Scientist: The target is a ParE-like toxin domain-containing protein from Enterobacterales, possibly just one domain of it: MQLAEFRICQRATPSVVRKATRFIAAWQRGERIYKRLQTNGYIKIDIGPFWRLLSKDGGGHWHLMSHEAYNREIKK

The starting binder is a nanobody, numbered sequentially along its chain: DVQLVESGGGLVQPGGSLRLSCAASGRTSSIFMTGWFRQAPGKAREFVVAILGDILIKDAVSLEGRFTISRDNAKNTVYLQINSLRPEDTAVYYCASAREDSDDDDSGFFGFDYWGQGTLVTVSS

Backbone model:
């Protein structure tokens, strides 16, 4: 069985990373705490105004990134 | 309370492999996430890898596949397989675990609540 992956950003503060892990755990439990992007079908979770969790494959891989990096990524 | 005991460290040659173990005891049902950290002499403790349920938690910039985490729930034990060991992997390796309801403030690294005493890995140069 392939495990899902969550990739952290070293520049994120411990508080941001802890919140991200809690959201990922909630997602794993089946909670619908994410939003689906209409343009590409990606799912995302907001962590305050400056951080985002993004998955391009429905939760198989989650990437923690800054809001700025996220905006660039979703424009591709 | 949760107690964590690491084992499996030792002296190895470059290119070798080790499997580290982290045995948990006490209120192990409260464990939400278990991870591995390491601290080389004169350096800050750094994150290696963690597991949360069936989710691997990795550093976003790491491209190396030399570190593999696994779990044996029947034994309350988490493993770190380290392959292709290099002299720069010399460090004390720590197991840590976190509860889901740990404090939300900025006081903890990743919010890990319980730490083992560490196991020394020495890779000869």
């Amino acid at each position: 069985m392939q495990l899902a992956e969550f990739r952290i950003c070293q520049r994120a503060t411990p508080s941001v990373v802890r919140k991200a892990t809690r959201f990922i755990a909630a997602w794993q439990r089946g909670e619908r705490i994410y939003k689906r992007l209409q343009t590409n079908g990606y799912i995302k979770i907001d962590i305050g105004p400056f951080w985002r969790l993004l998955s391009k494959d429905g939760g198989g891989h989650w990437h923690l990134m800054s809001h700025e990096a996220y905006n660039r990524e979703i424009k591709k | 309370d949760v107690q964590l005991v690491e084992s499996g460290g030792g002296l190895v040659q470059p290119g070798g492999s080790l499997r580290l173990s982290c045995a948990a005891s006490g209120r192990t049902s409260s464990i939400f996430m278990t991870g591995w950290f390491r601290q080389a002499p004169g350096k800050a403790r750094e994150f290696v890898v963690a597991i949360l349920g069936d989710i691997l938690i990795k550093d976003a910039v790491s491209l190396e596949g030399r570190f593999t985490i696994s779990r044996d729930n029947a034994k309350n034990t988490v493993y770190l397989q380290i392959n292709s060991l290099r002299p720069e992997d010399t460090a004390v390796y720590y197991c840590a675990s976190a509860r889901e309801d740990s404090d939300d403030d900025d006081s903890g690294f990743f919010g890990f609540d319980y730490w083992g005493q560490g196991t020394l890995v020495t890779v000869s140069s």

Where does it sit?

Colleague: It covers the target's short strand from E5 to I8, the loop that follows, and the helix carrying R18, T21 and R22. The binder's CDR2 pairs with the strand through backbone hydrogen bonds, F32 and M33 of CDR1 rest on the helix, and an acidic CDR3 faces the target's arginines. All the structures and outcomes here are computed predictions, with no experimental check.

Scientist: The first trial is G53I, in the binder's CDR2. Does binding go down?

Colleague: Yes, predicted binding falls sharply. G53 only grazes target Q28, and with isoleucine the binder cannot be placed reliably. The loop may need glycine's flexibility, or lack room for a branched side chain. The starting design remains the running best.

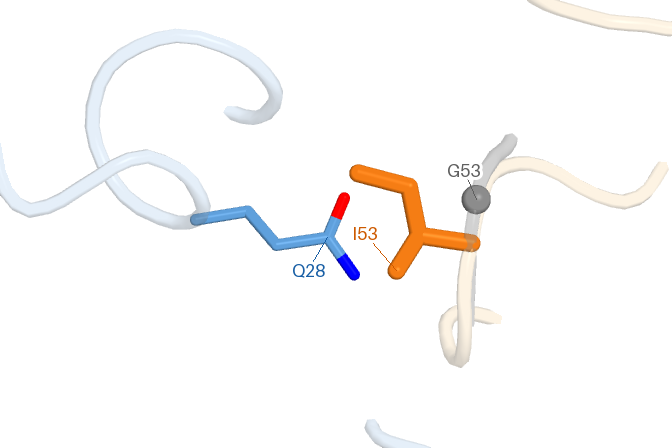
G53I laid onto the earlier pose near target Q28, with the old side chain in gray, the new one in orange and target residues in blue. Dashes in these pictures mark polar contacts in a single prediction; only those that persist from model to model count as bonds in the text.

Scientist: Say whether S102D, in CDR3, raises binding.

Colleague: It doesn't; it lowers predicted binding a great deal. The backbone of S102 hydrogen-bonds to target R22, while the aspartate variant has no dependable pose. An acid near arginines sounds attractive, but this loop is already rich in acids, and another might disturb its shape.

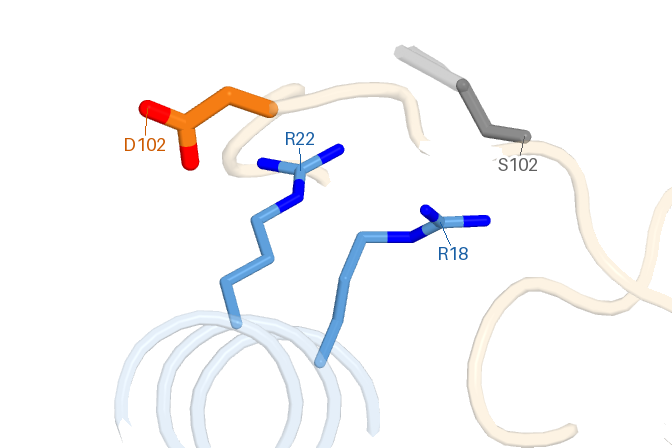
S102D laid onto the earlier pose, with target R18 and R22.

Scientist: Should D103S go into the affinity-maturation round?

Colleague: Yes; it seems to boost predicted binding, and it becomes the running best. Both residues at this CDR3 position bond to target R18 through the backbone. Elsewhere, binder D54 loses its packing on target L3, and binder I55 on target A4. Those changes don't explain a gain, though removing a charge may ease repulsion within the loop.

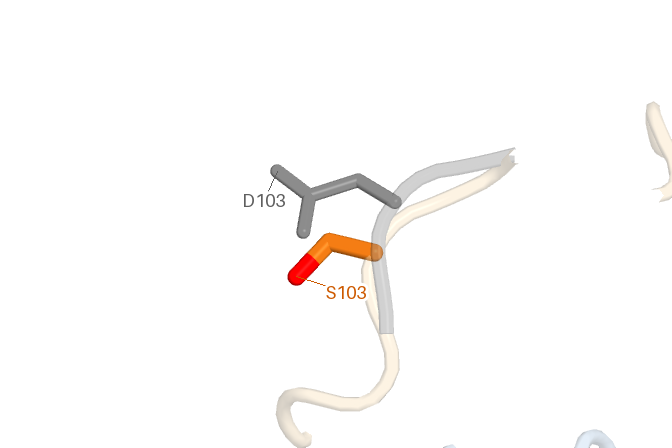
D103S, with no target residue close enough to be drawn.

Scientist: Would ordering F110Y give me a better binder than I have now?

Colleague: No, a worse one is predicted. F110, in CDR3, lies against target I8, Q10 and V17. Tyrosine keeps I8 and Q10 and adds a hydrogen bond to the Q10 backbone, but loses V17. The new bond apparently doesn't repay the loss of nonpolar contact with the helix.

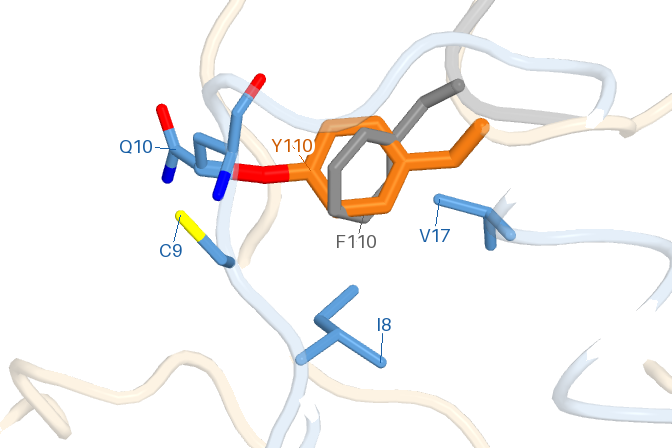
F110Y with target I8, C9, Q10 and V17.

Scientist: Is the D106H variant worth pursuing for binding?

Colleague: No, it is expected to bind worse. In the running best, D106 of CDR3 hydrogen-bonds to target T13 and the backbone of S15, where the helix begins. Histidine makes no lasting contact. A small, negative side chain generally suits the start of a helix, with its exposed backbone amides, which may be why the ring is a poor replacement.

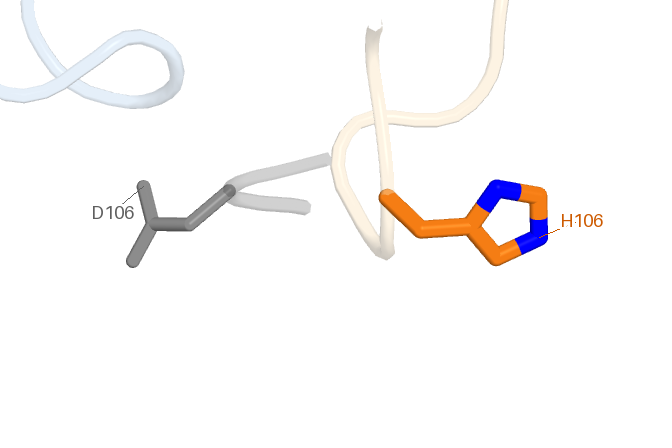
D106H, with the old binder laid onto the new pose and no target residue close enough to be drawn.

Scientist: After D104T, also in CDR3, does binding drop?

Colleague: Yes, it drops in the prediction. D104 forms a salt bridge with target R22, and its backbone bonds to target S15. Neutral threonine cannot form that bridge and holds no stable contact. Binder S102 gains a hydrogen bond to target R18, while binder I57 comes off target I8. Losing the acid's hold on the helix is a likely cost.

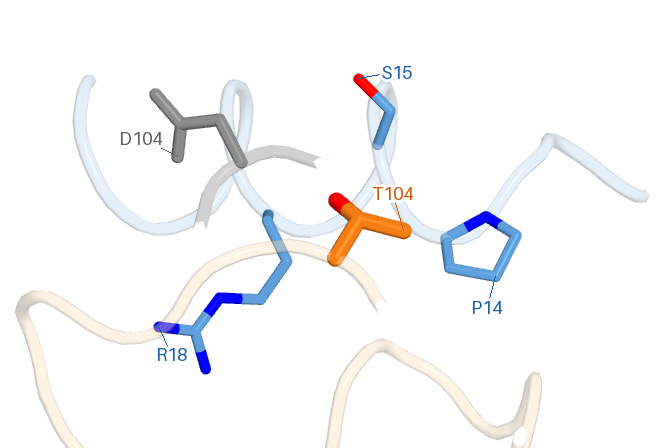
D104T near target P14, S15 and R18, with the old binder laid onto the new pose.

Scientist: Tell me whether D54L, in CDR2, raises binding.

Colleague: It doesn't; modelled binding is lower. D54 now only skims target L3, A4 and Q28. Leucine settles against target M1 and L3 and makes a backbone hydrogen bond with A4. The interface looks fuller, so the contacts don't account for the result. Aspartate may simply suit the turn beside the binder's G53.

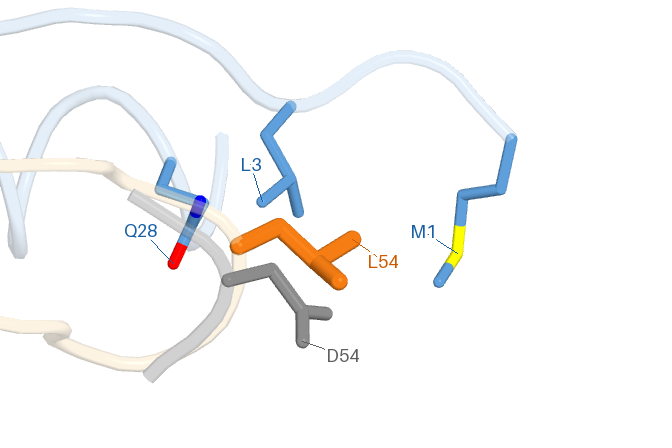
D54L with target M1, L3 and Q28.

Scientist: Does D106N belong in the maturation round?

Colleague: No; it seems to undermine predicted binding. Asparagine is close to aspartate in size, yet it also loses the hydrogen bonds to target T13 and S15, even as binder I55 regains target A4. Taken with histidine, that suggests the negative charge matters here in this pose.

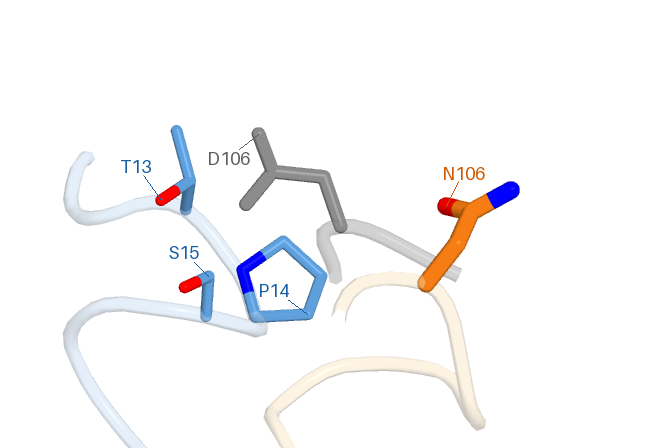
D106N with target T13, P14 and S15.

Scientist: If I order S107R, do I get a better binder?

Colleague: No, the prediction is a weaker binder. The backbone of S107, in CDR3, bonds to target R18, whereas arginine keeps no persistent contact. A long, positive side chain is plausibly unwelcome beside the target's own arginine.

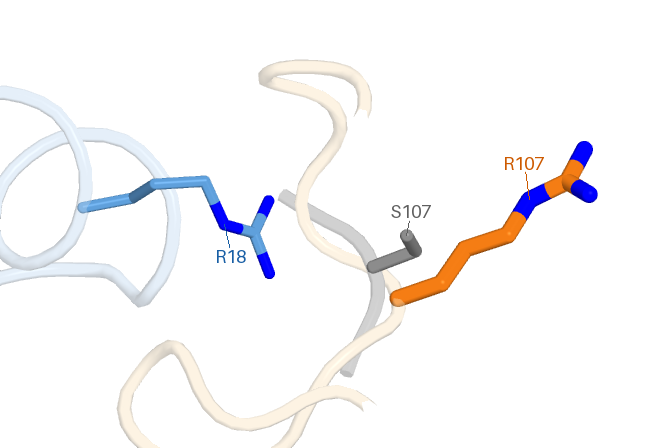
S107R with target R18.

Scientist: Is E100N worth pursuing?

Colleague: No, it is predicted to bind far worse. E100, in CDR3, makes a salt bridge with target R29 and a backbone hydrogen bond to target R22. With the shorter, uncharged asparagine, no trustworthy pose emerges. I infer that glutamate's charge and reach help anchor the loop on this basic surface.

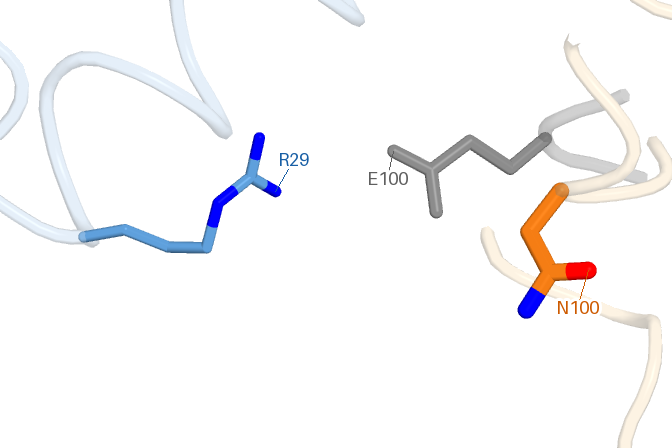
E100N laid onto the earlier pose, with target R29.

Scientist: With L52G, in CDR2, does binding go down?

Colleague: No, predicted binding goes up instead, and this is the new running best, carrying D103S too. L52 presses on target T21, while glycine hardly reaches it, and the pose shifts. Binder F32 trades target A25 for R18, and binder M33 trades target T21 for V17. Binder I55 regains target A4, and the framework's F47 leaves target I8. Removing the bulk may let the nanobody settle more favorably against the helix.

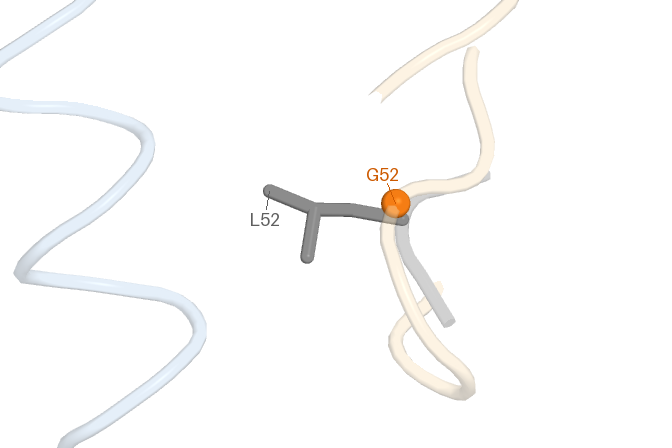
L52G, with the old binder laid onto the new pose and no target residue close enough to be drawn.

Scientist: Say whether L56V raises binding.

Colleague: It does in the prediction, so it joins the running best. Like leucine, valine at this CDR2 position touches target L3 and E5 and pairs its backbone with A4 and F6. Binder I57 loses contact with target T21, so the contacts offer no obvious explanation. Valine favors strand conformations and may steady the stretch that pairs with the target.

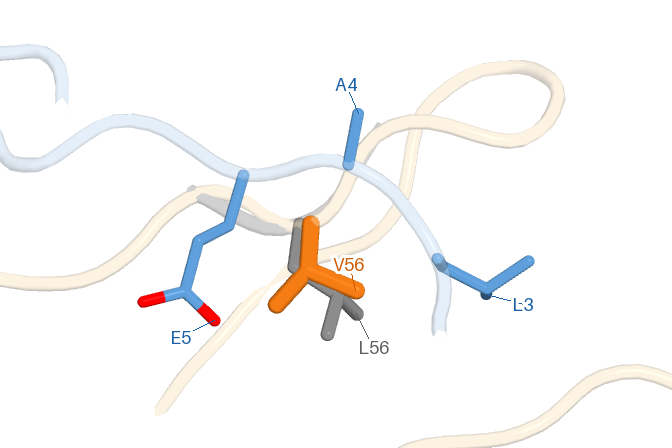
L56V with target L3, A4 and E5.

Scientist: On this running best, should S102D go into the maturation round?

Colleague: No; it seems to undermine predicted binding severely here as well. The backbone of S102 now bonds to target R18, while aspartate merely brushes target R22. Binder E100 loses its backbone bond to R18, and binder D104 loses target T13 and its bond to the S15 backbone. Binder F32 does gain contact with R22, but the extra acid appears to unsettle its CDR3 neighbors.

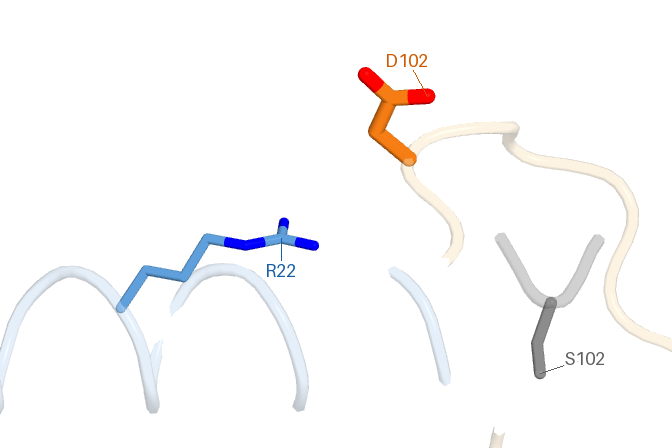
S102D near target R22, with the old binder laid onto the new pose.

Scientist: Would ordering S102Y get me a better binder?

Colleague: No, it is computed to be a worse one. Tyrosine lies against target P14, S15 and R18, but the position's backbone bond to R18 disappears. Binder R99 picks up such a bond, and binder D104 loses target T13. Since both an acid and a large ring do worse, small, neutral serine probably best preserves the loop's shape.

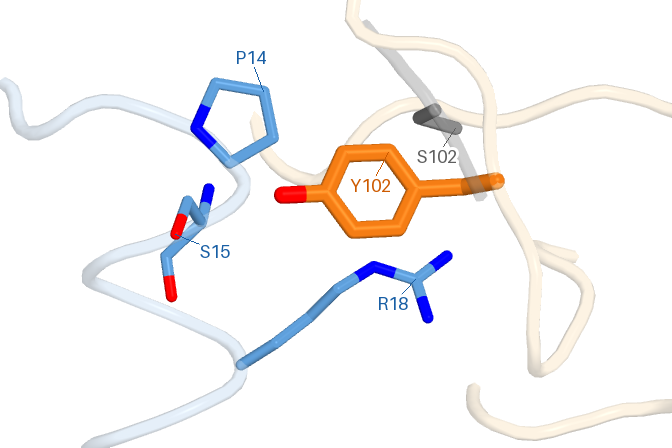
S102Y with target P14, S15 and R18.

Scientist: Is the S103L variant worth pursuing for binding?

Colleague: No, its predicted binding is weaker. Serine and leucine alike make only glancing contact with target P14, so the interface doesn't explain it. With serine ahead of both aspartate and leucine, this position may prefer something small, polar and uncharged.

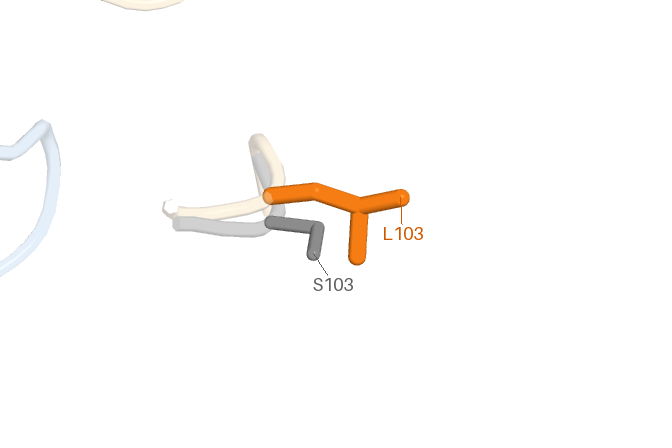
S103L, with no target residue close enough to be drawn.

Scientist: After F109L, does binding fall?

Colleague: No, predicted binding stays about level, and the running best is unchanged. F109, in CDR3, rests on target R11, whereas leucine only just reaches R11 and A12. The ring's contact there seems dispensable.

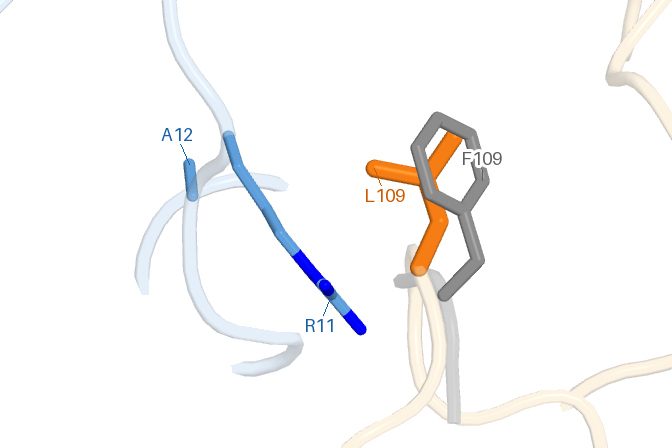
F109L with target R11 and A12.

Scientist: Which design comes out best overall?

Colleague: The one carrying L52G, L56V and D103S. It is predicted to bind far better than the start, and its interface is modelled with confidence: DVQLVESGGGLVQPGGSLRLSCAASGRTSSIFMTGWFRQAPGKAREFVVAIGGDIVIKDAVSLEGRFTISRDNAKNTVYLQINSLRPEDTAVYYCASAREDSSDDDSGFFGFDYWGQGTLVTVSS

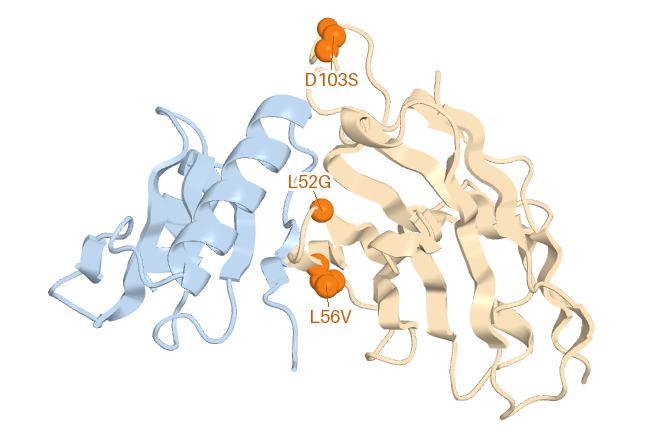
The whole final complex, with the target in pale blue, the binder in pale orange and the side chains that differ from the start as orange spheres.

Scientist: So what does this target want from a binder?

Colleague: The predictions favor a strand partner backed by nonpolar side chains. Binder V56, K58 and A60 pair their backbones with target A4, F6 and I8, and K58 forms a salt bridge with target E5. Binder I55, I57 and F110 cover the nonpolar surface of the strand and helix, with F32 and M33 also on the helix. Valine is preferred to leucine at 56, phenylalanine to tyrosine at 110, and glycine to the larger residues tried at 52 and 53.

In CDR3, the predictions favor acids at particular positions. In the final pose, binder E100 bridges to target R22, and binder D104 holds target T13, P14 and S15. D106 is also favored, although its evidence comes from before the pose shift. Small, neutral serines suit binder positions 102, 103 and 107, while 109 tolerates leucine.

They argue against neutralizing those acids, adding another at 102, or placing a positive charge near target R18. They also discourage adding bulk just to gain contact, since leucine at binder position 54 and tyrosine at 102 both touch more of the target yet are predicted to bind worse.